Target, a response regulator receiver domain protein from Mobiluncus curtisii: MRVAIIDDDAFARDAMKTLLGRVDGITVSWTVGTASEALARLNQDETAQPQVFLVDISMPGMNGIELVRRLHVLSPTSAVIMISVLTRADKIREAFRAGATGYFVKEDDPALIAENLGKALAGELVFSLRVPGN

Starting design, an 85-residue minibinder: MSKIILDAEEVVEFLAKKSGQSEEIFEVIVEVIIERAKKKGKKKKKLKKRPFEMVFEIDGNKTSRRARIKFYKDDDDYKFEVEIL

The site combines a helical face of the target (Ala89 to Arg97) with a strand (Val126 to Val131). Initially, the binder's second helix lies against that face, and its second strand meets the target strand at Leu129. Residues cited with numbers of 87 or above are the target's; all others are the binder's. All structures and binding effects described here are computed, and none is measured.

Round 1 combines Glu24 to Leu, Glu31 to Ile and Asp59 to Glu, for a predicted loss in affinity. No reliable pose emerges. Helix residue Ile31 cannot form the salt bridges Glu31 makes with target Arg93 and Arg97, which may contribute. The starting design remains the running best.

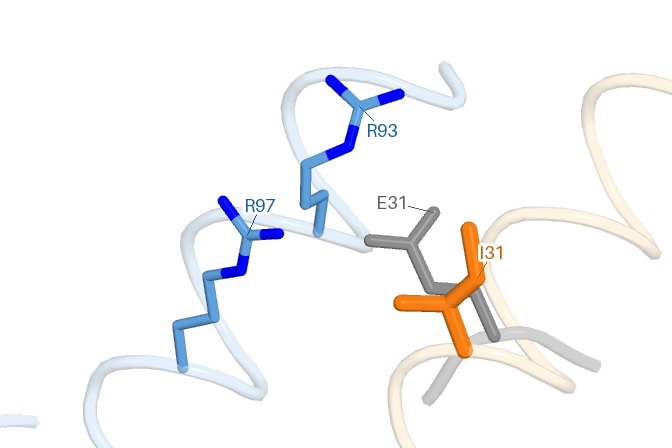
Glu31 to Ile near target Arg93 and Arg97, with the old side chain gray, the new one orange and target residues blue. Here and below, any dashes link polar atoms that lie close in one sampled model; the discussion ignores those that don't recur across predictions.

Round 2 modifies the binder through Glu31 to Gln, Phe52 to Val and Glu53 to Met, and predicted affinity holds about steady. Gln31 only grazes the two arginines. On the strand, Val52 packs against Leu125 and Phe127, while Met53 trades a salt bridge with Lys119 for packing and backbone hydrogen bonds to Leu125 and Phe127. Gains and losses may cancel, and the mutations are not kept.

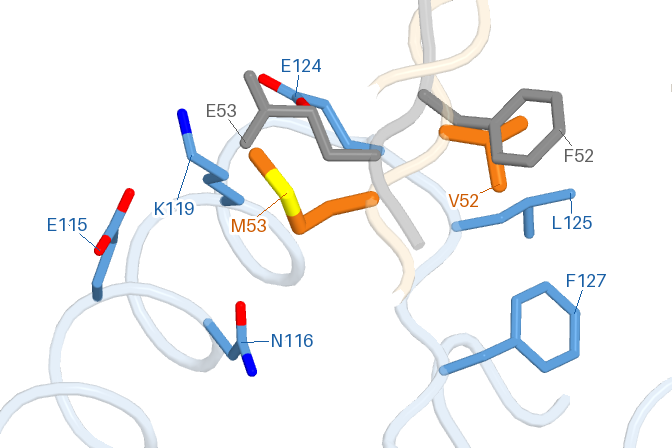
Glu53 to Met and Phe52 to Val near target Glu115, Lys119, Leu125 and Phe127.

Round 3 tests Ile25 to Ser, Glu57 to Leu and Arg66 to Tyr, which impair predicted binding. The original residues pack on Thr87 and form salt bridges with Arg130 and Glu115, respectively. The variant has no dependable pose, leaving the cause unresolved, and is discarded.

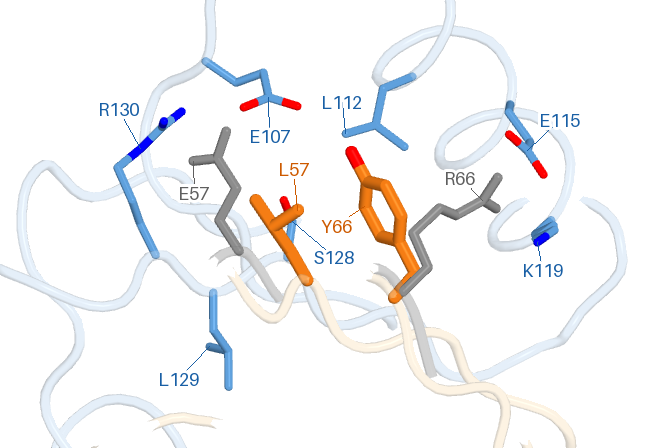
Glu57 to Leu and Arg66 to Tyr, laid onto the earlier pose, near target Leu112, Glu115 and Arg130.

For round 4, Met54 to Ile with Glu57 to Val, predicted affinity rises sharply. Ile54 packs on Phe127 and Leu129, which methionine hardly reaches. Val57 gives up the Arg130 salt bridge but packs on Val105 and makes backbone hydrogen bonds with Leu129 and Val131. Helix residues Ile25 and Ile29 also reach Leu129. Both new side chains are β-branched and nonpolar, so they plausibly stabilize strand pairing while covering hydrophobic surface. The pair is carried forward as the running best.

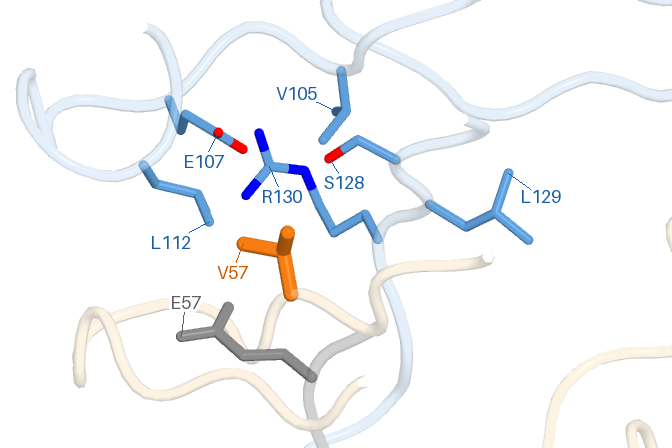
Glu57 to Val near target Val105, Leu129 and Arg130.

Round 5, Ile25 to Pro with Arg36 to His, gives a large predicted loss. Ile25 contacts Thr87, Arg88, Ala89 and Leu129, whereas proline, which can also distort a helix, retains only Thr87. His36 hydrogen-bonds to the backbone of Gly123 instead of Ala100, and Val32 and Ile33 leave Phe127, suggesting a poorly seated helix.

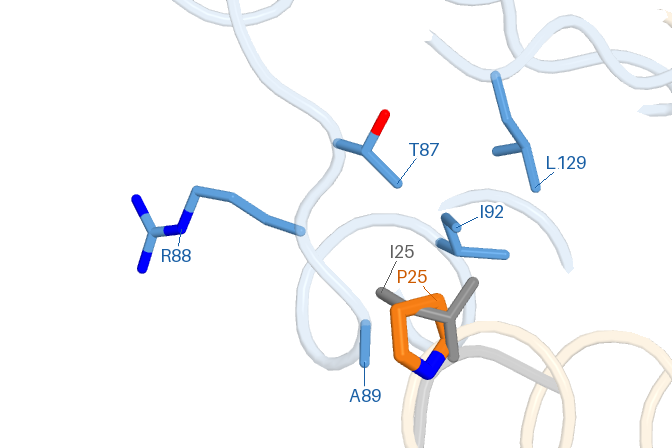
Ile25 to Pro near target Thr87, Arg88, Ala89 and Leu129.

Round 6 introduces Ser19 to His and Val55 to Ile, and modelled affinity falls steeply. His19, in the first helix, loses most of serine's contact with Val131. Ile55 keeps Leu112 but loses Ser128 and the backbone bonds to Phe127 and Leu129. Its extra carbon may hold the strands apart.

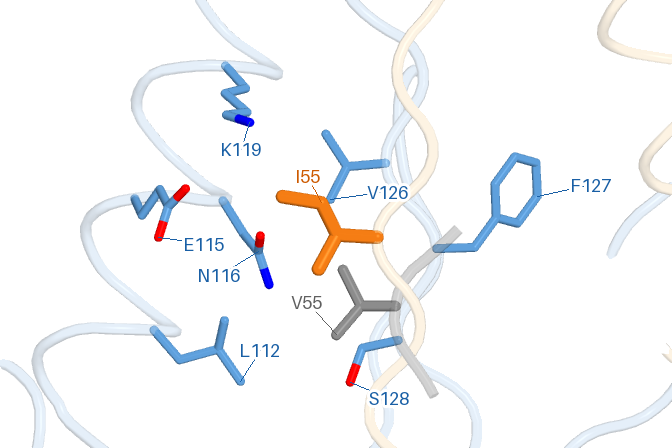
Val55 to Ile near target Leu112, Phe127 and Ser128.

In round 7, Glu24 to Gln and Ile54 to Met greatly impair predicted binding. Gln24 still packs on Ala89, but Met54 leaves Leu129 and scarcely meets Phe127, and Val32 and Ile33 lose Phe127 as well. This points toward position 54, although the two mutations are not separated.

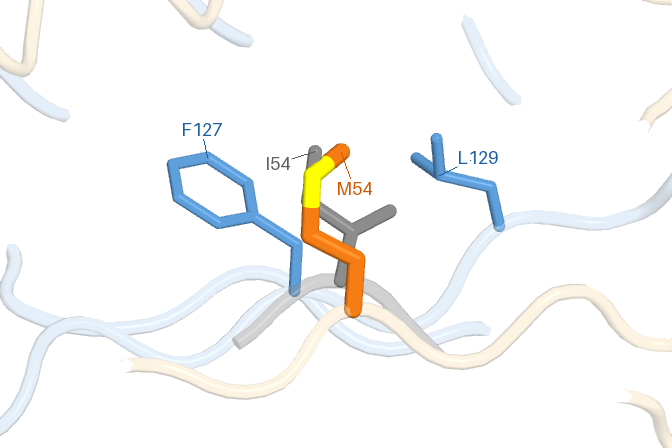
Ile54 to Met near target Phe127 and Leu129.

For round 8, Ile29 to Val with Phe56 to Trp, computed affinity drops far below the running best. The shorter Val29 keeps Phe127 but no longer reaches Leu129. Trp56 packs on Val131 as phenylalanine does, yet neighbouring Val57 loses Val105, perhaps because the larger ring displaces the strand.

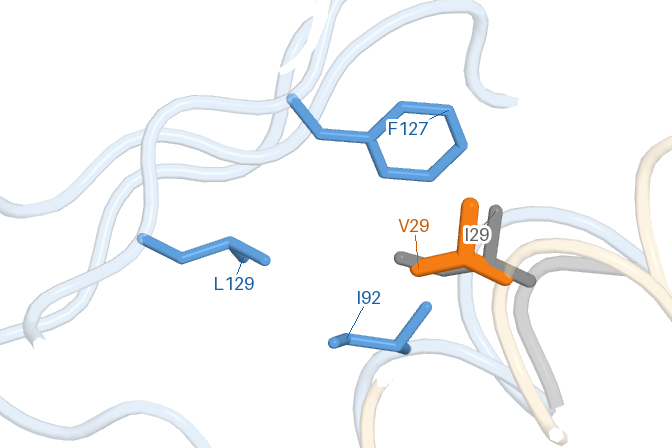
Ile29 to Val near target Ile92, Phe127 and Leu129.

Round 9 combines Val28 to Ala, Ile54 to Lys and Phe56 to Tyr, for a predicted loss. Ala28 keeps valine's helical partners, but the pose shifts. Lys54 moves from Phe127 and Leu129 to Glu124, and Tyr56 from Val131 to Lys119 and Glu124. The strand apparently slips in register, possibly to avoid burying lysine's charge.

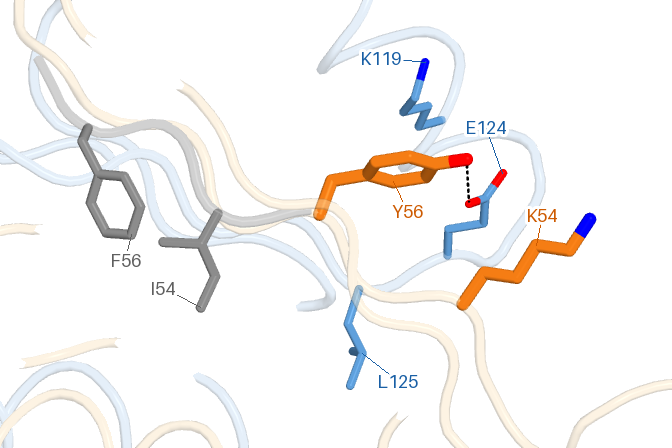
Phe56 to Tyr and Ile54 to Lys, with the old binder laid onto the new pose, near target Lys119, Glu124 and Leu125.

Round 10 modifies the binder through Ile5 to Thr, Val28 to Ala and Asn61 to Glu, and predicted affinity rises. Positions 5 (first strand) and 61 (a loop) make no stable target contact before or after. Ala28 still packs on Ala89, Ile92 and Arg93, and Ile29 gains Ile92. A smaller, helix-favoring residue may let the helix settle closer, but no mutation is isolated. All three enter the running best.

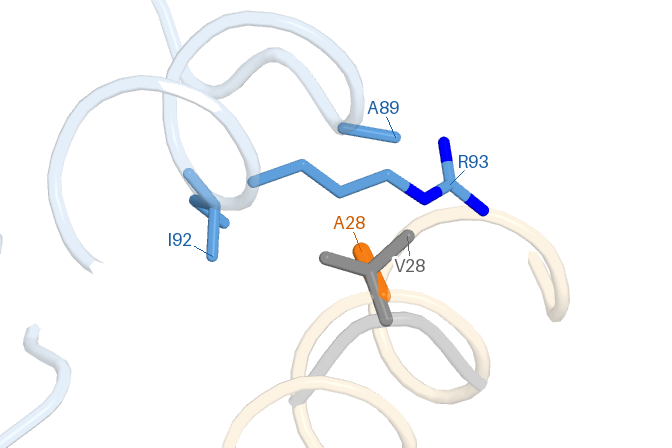
Val28 to Ala near target Ala89, Ile92 and Arg93.

In round 11, Phe26 to Trp, Ile54 to Thr and Val57 to Glu severely weaken modelled binding. Helix residue Trp26 keeps Leu129, whereas the small, polar Thr54 loses it. Glu57 regains the Arg130 salt bridge but forfeits Val105 and both backbone bonds. That charge pair seems a poor substitute for close strand pairing.

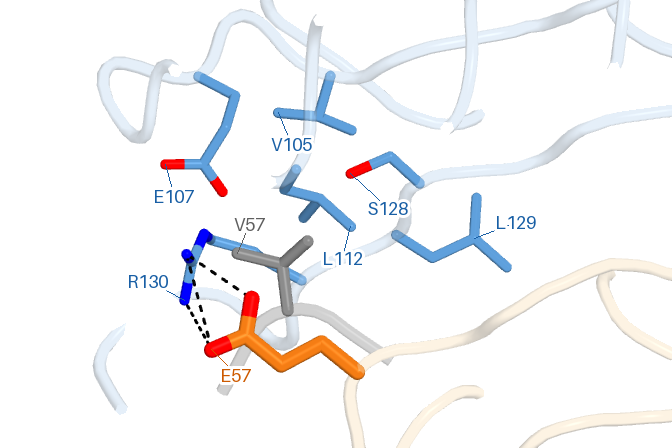
Val57 to Glu near target Val105, Leu129 and Arg130.

For round 12, Gln21 to Asn, Ile25 to Leu and Arg36 to Tyr, predicted affinity falls sharply. Loop residue Asn21 preserves the hydrogen bond to the Arg130 backbone. Leu25 loses Arg88 and Ala89, suggesting that shape matters as well as hydrophobicity. Tyr36 keeps Leu125 but lacks arginine's bonds to the Phe96 and Ala100 backbone.

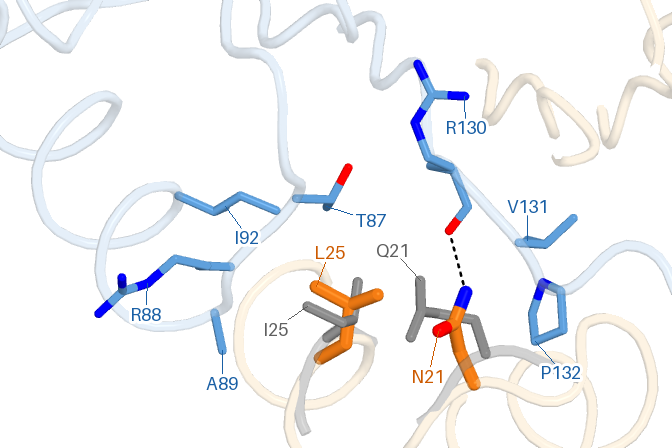
Ile25 to Leu and Gln21 to Asn near target Thr87, Arg88, Ala89 and Arg130.

Round 13, Val32 to Ile with Phe56 to Tyr, gives a large computed loss. Tyr56 stays on Val131. Ile32 keeps Phe96 but loses Phe127, while Ala28 and Ile29 both leave Ile92, as though the added bulk lifts the helix.

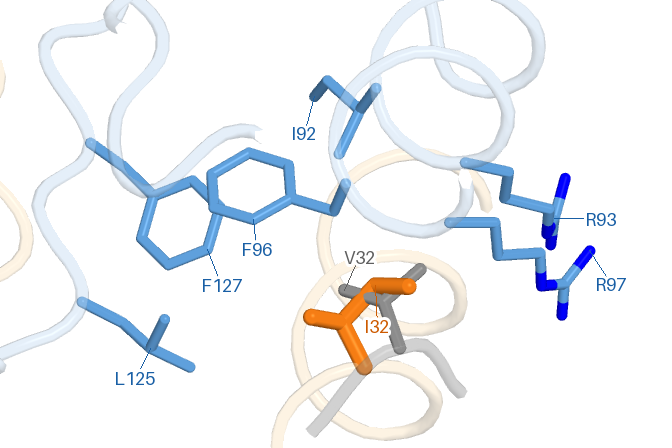
Val32 to Ile near target Ile92, Phe96 and Phe127.

Round 14 introduces Ile54 to Lys and Asp59 to Ile, and predicted affinity falls steeply. The pose shifts, with Lys54 again beside Glu124. Loop residue Asp59 forms a salt bridge with Arg130 and a backbone bond with Val131, whereas Ile59 has no lasting target contact.

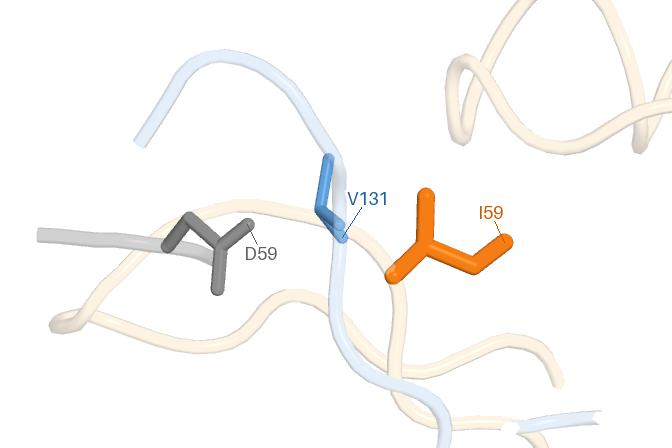
Asp59 to Ile, with the old binder laid onto the new pose, near target Val131.

In round 15, Val32 to Ile, Ile54 to Lys and Phe56 to Tyr greatly impair predicted binding. Ile32 again loses Phe127, Lys54 merely brushes Leu125, and Tyr56 exchanges Val131 for a backbone bond to Phe127. Both helix and strand appear to lose hydrophobic packing.

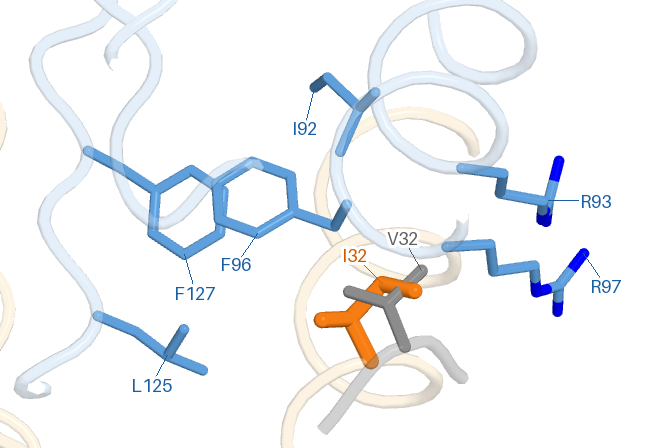
Val32 to Ile near target Ile92, Phe96, Leu125 and Phe127.

For round 16, Ile25 to Phe, Ile29 to Asn and Asp59 to Glu, modelled affinity drops sharply, and the binder cannot be placed with confidence. A bulky ring at 25 and a polar amide at 29 may disrupt the packing both isoleucines make around Leu129.

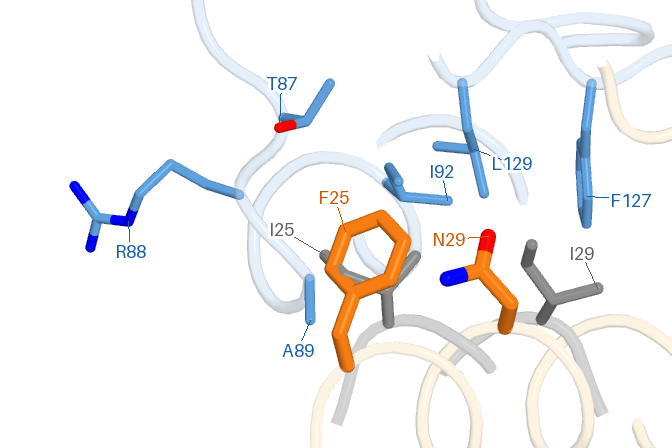
Ile25 to Phe and Ile29 to Asn near target Thr87, Ile92, Phe127 and Leu129.

Round 17, Arg36 to Tyr with Asp59 to Ile, gives a large predicted loss. Tyr36 bonds to the Gly123 backbone in place of Phe96 and Ala100. Ile59 keeps the Val131 bond and packs on Asp108, but cannot pair with Arg130. Two polar anchors are thus lost together.

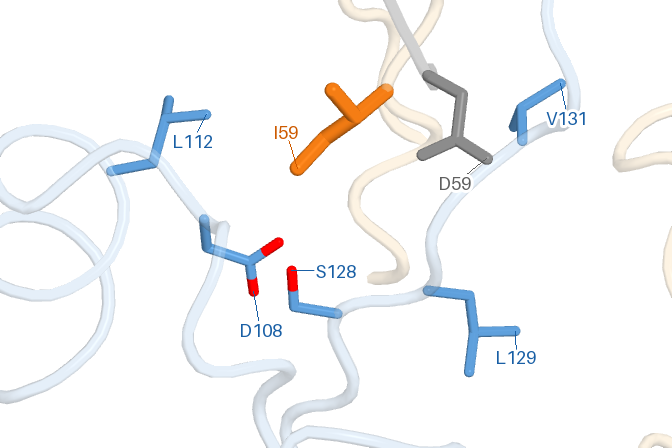
Asp59 to Ile, with the old binder laid onto the new pose, near target Asp108, Leu129 and Val131.

Round 18 introduces Glu31 to His and Arg66 to Lys, and predicted affinity falls. His31 packs on Arg93 but forms neither salt bridge. On the third strand, Lys66 keeps the Glu115 salt bridge but loses packing there and the hydrogen bond to Asn116, which arginine's broader guanidinium group may support better.

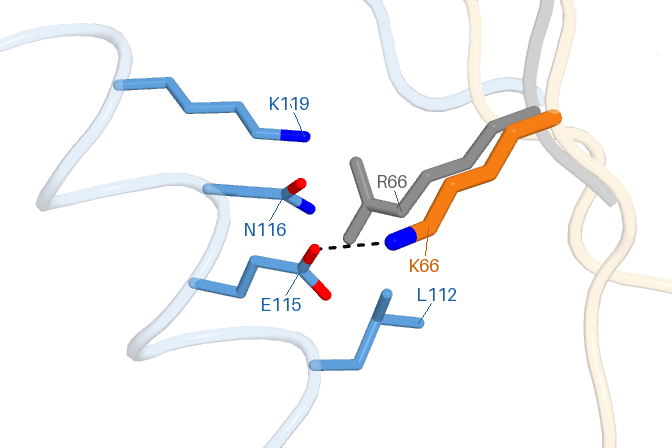
Arg66 to Lys near target Glu115, Asn116 and Lys119.

The overall best is the round 10 design, which carries Ile5 to Thr, Val28 to Ala, Met54 to Ile, Glu57 to Val and Asn61 to Glu. Its interface is confidently modelled, and its predicted binding far exceeds that of the start.

Final design: MSKITLDAEEVVEFLAKKSGQSEEIFEAIVEVIIERAKKKGKKKKKLKKRPFEIVFVIDGEKTSRRARIKFYKDDDDYKFEVEIL

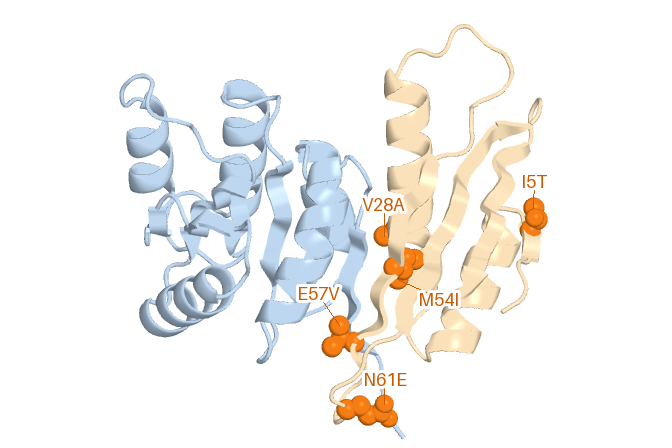
The final complex, with the target pale blue, the binder pale orange and side chains that differ from the start as orange spheres.

For this target, the predictions favor a strand paired along Leu125 to Val131 and a helix packed beside it, together enclosing Phe127 and Leu129. The strand is best served by β-branched, nonpolar Ile54, Val55 and Val57, with Phe56 against Val131. The helix suits isoleucine at 25, 29 and 33 and compact residues at 28 and 32. Around this core, the favored polar partners are Glu31 and Glu35 for the target's helical arginines, Arg36 for the backbone at Phe96 and Ala100, Asp59 for Arg130, and Arg66 for Glu115 and Asn116. Since mutations are always tested in combination, individual preferences remain inferences. The predictions disfavor methionine or polar residues at 54, glutamate at 57, added bulk at 32, 55 or 56, and replacement of the isoleucines at 25 and 29.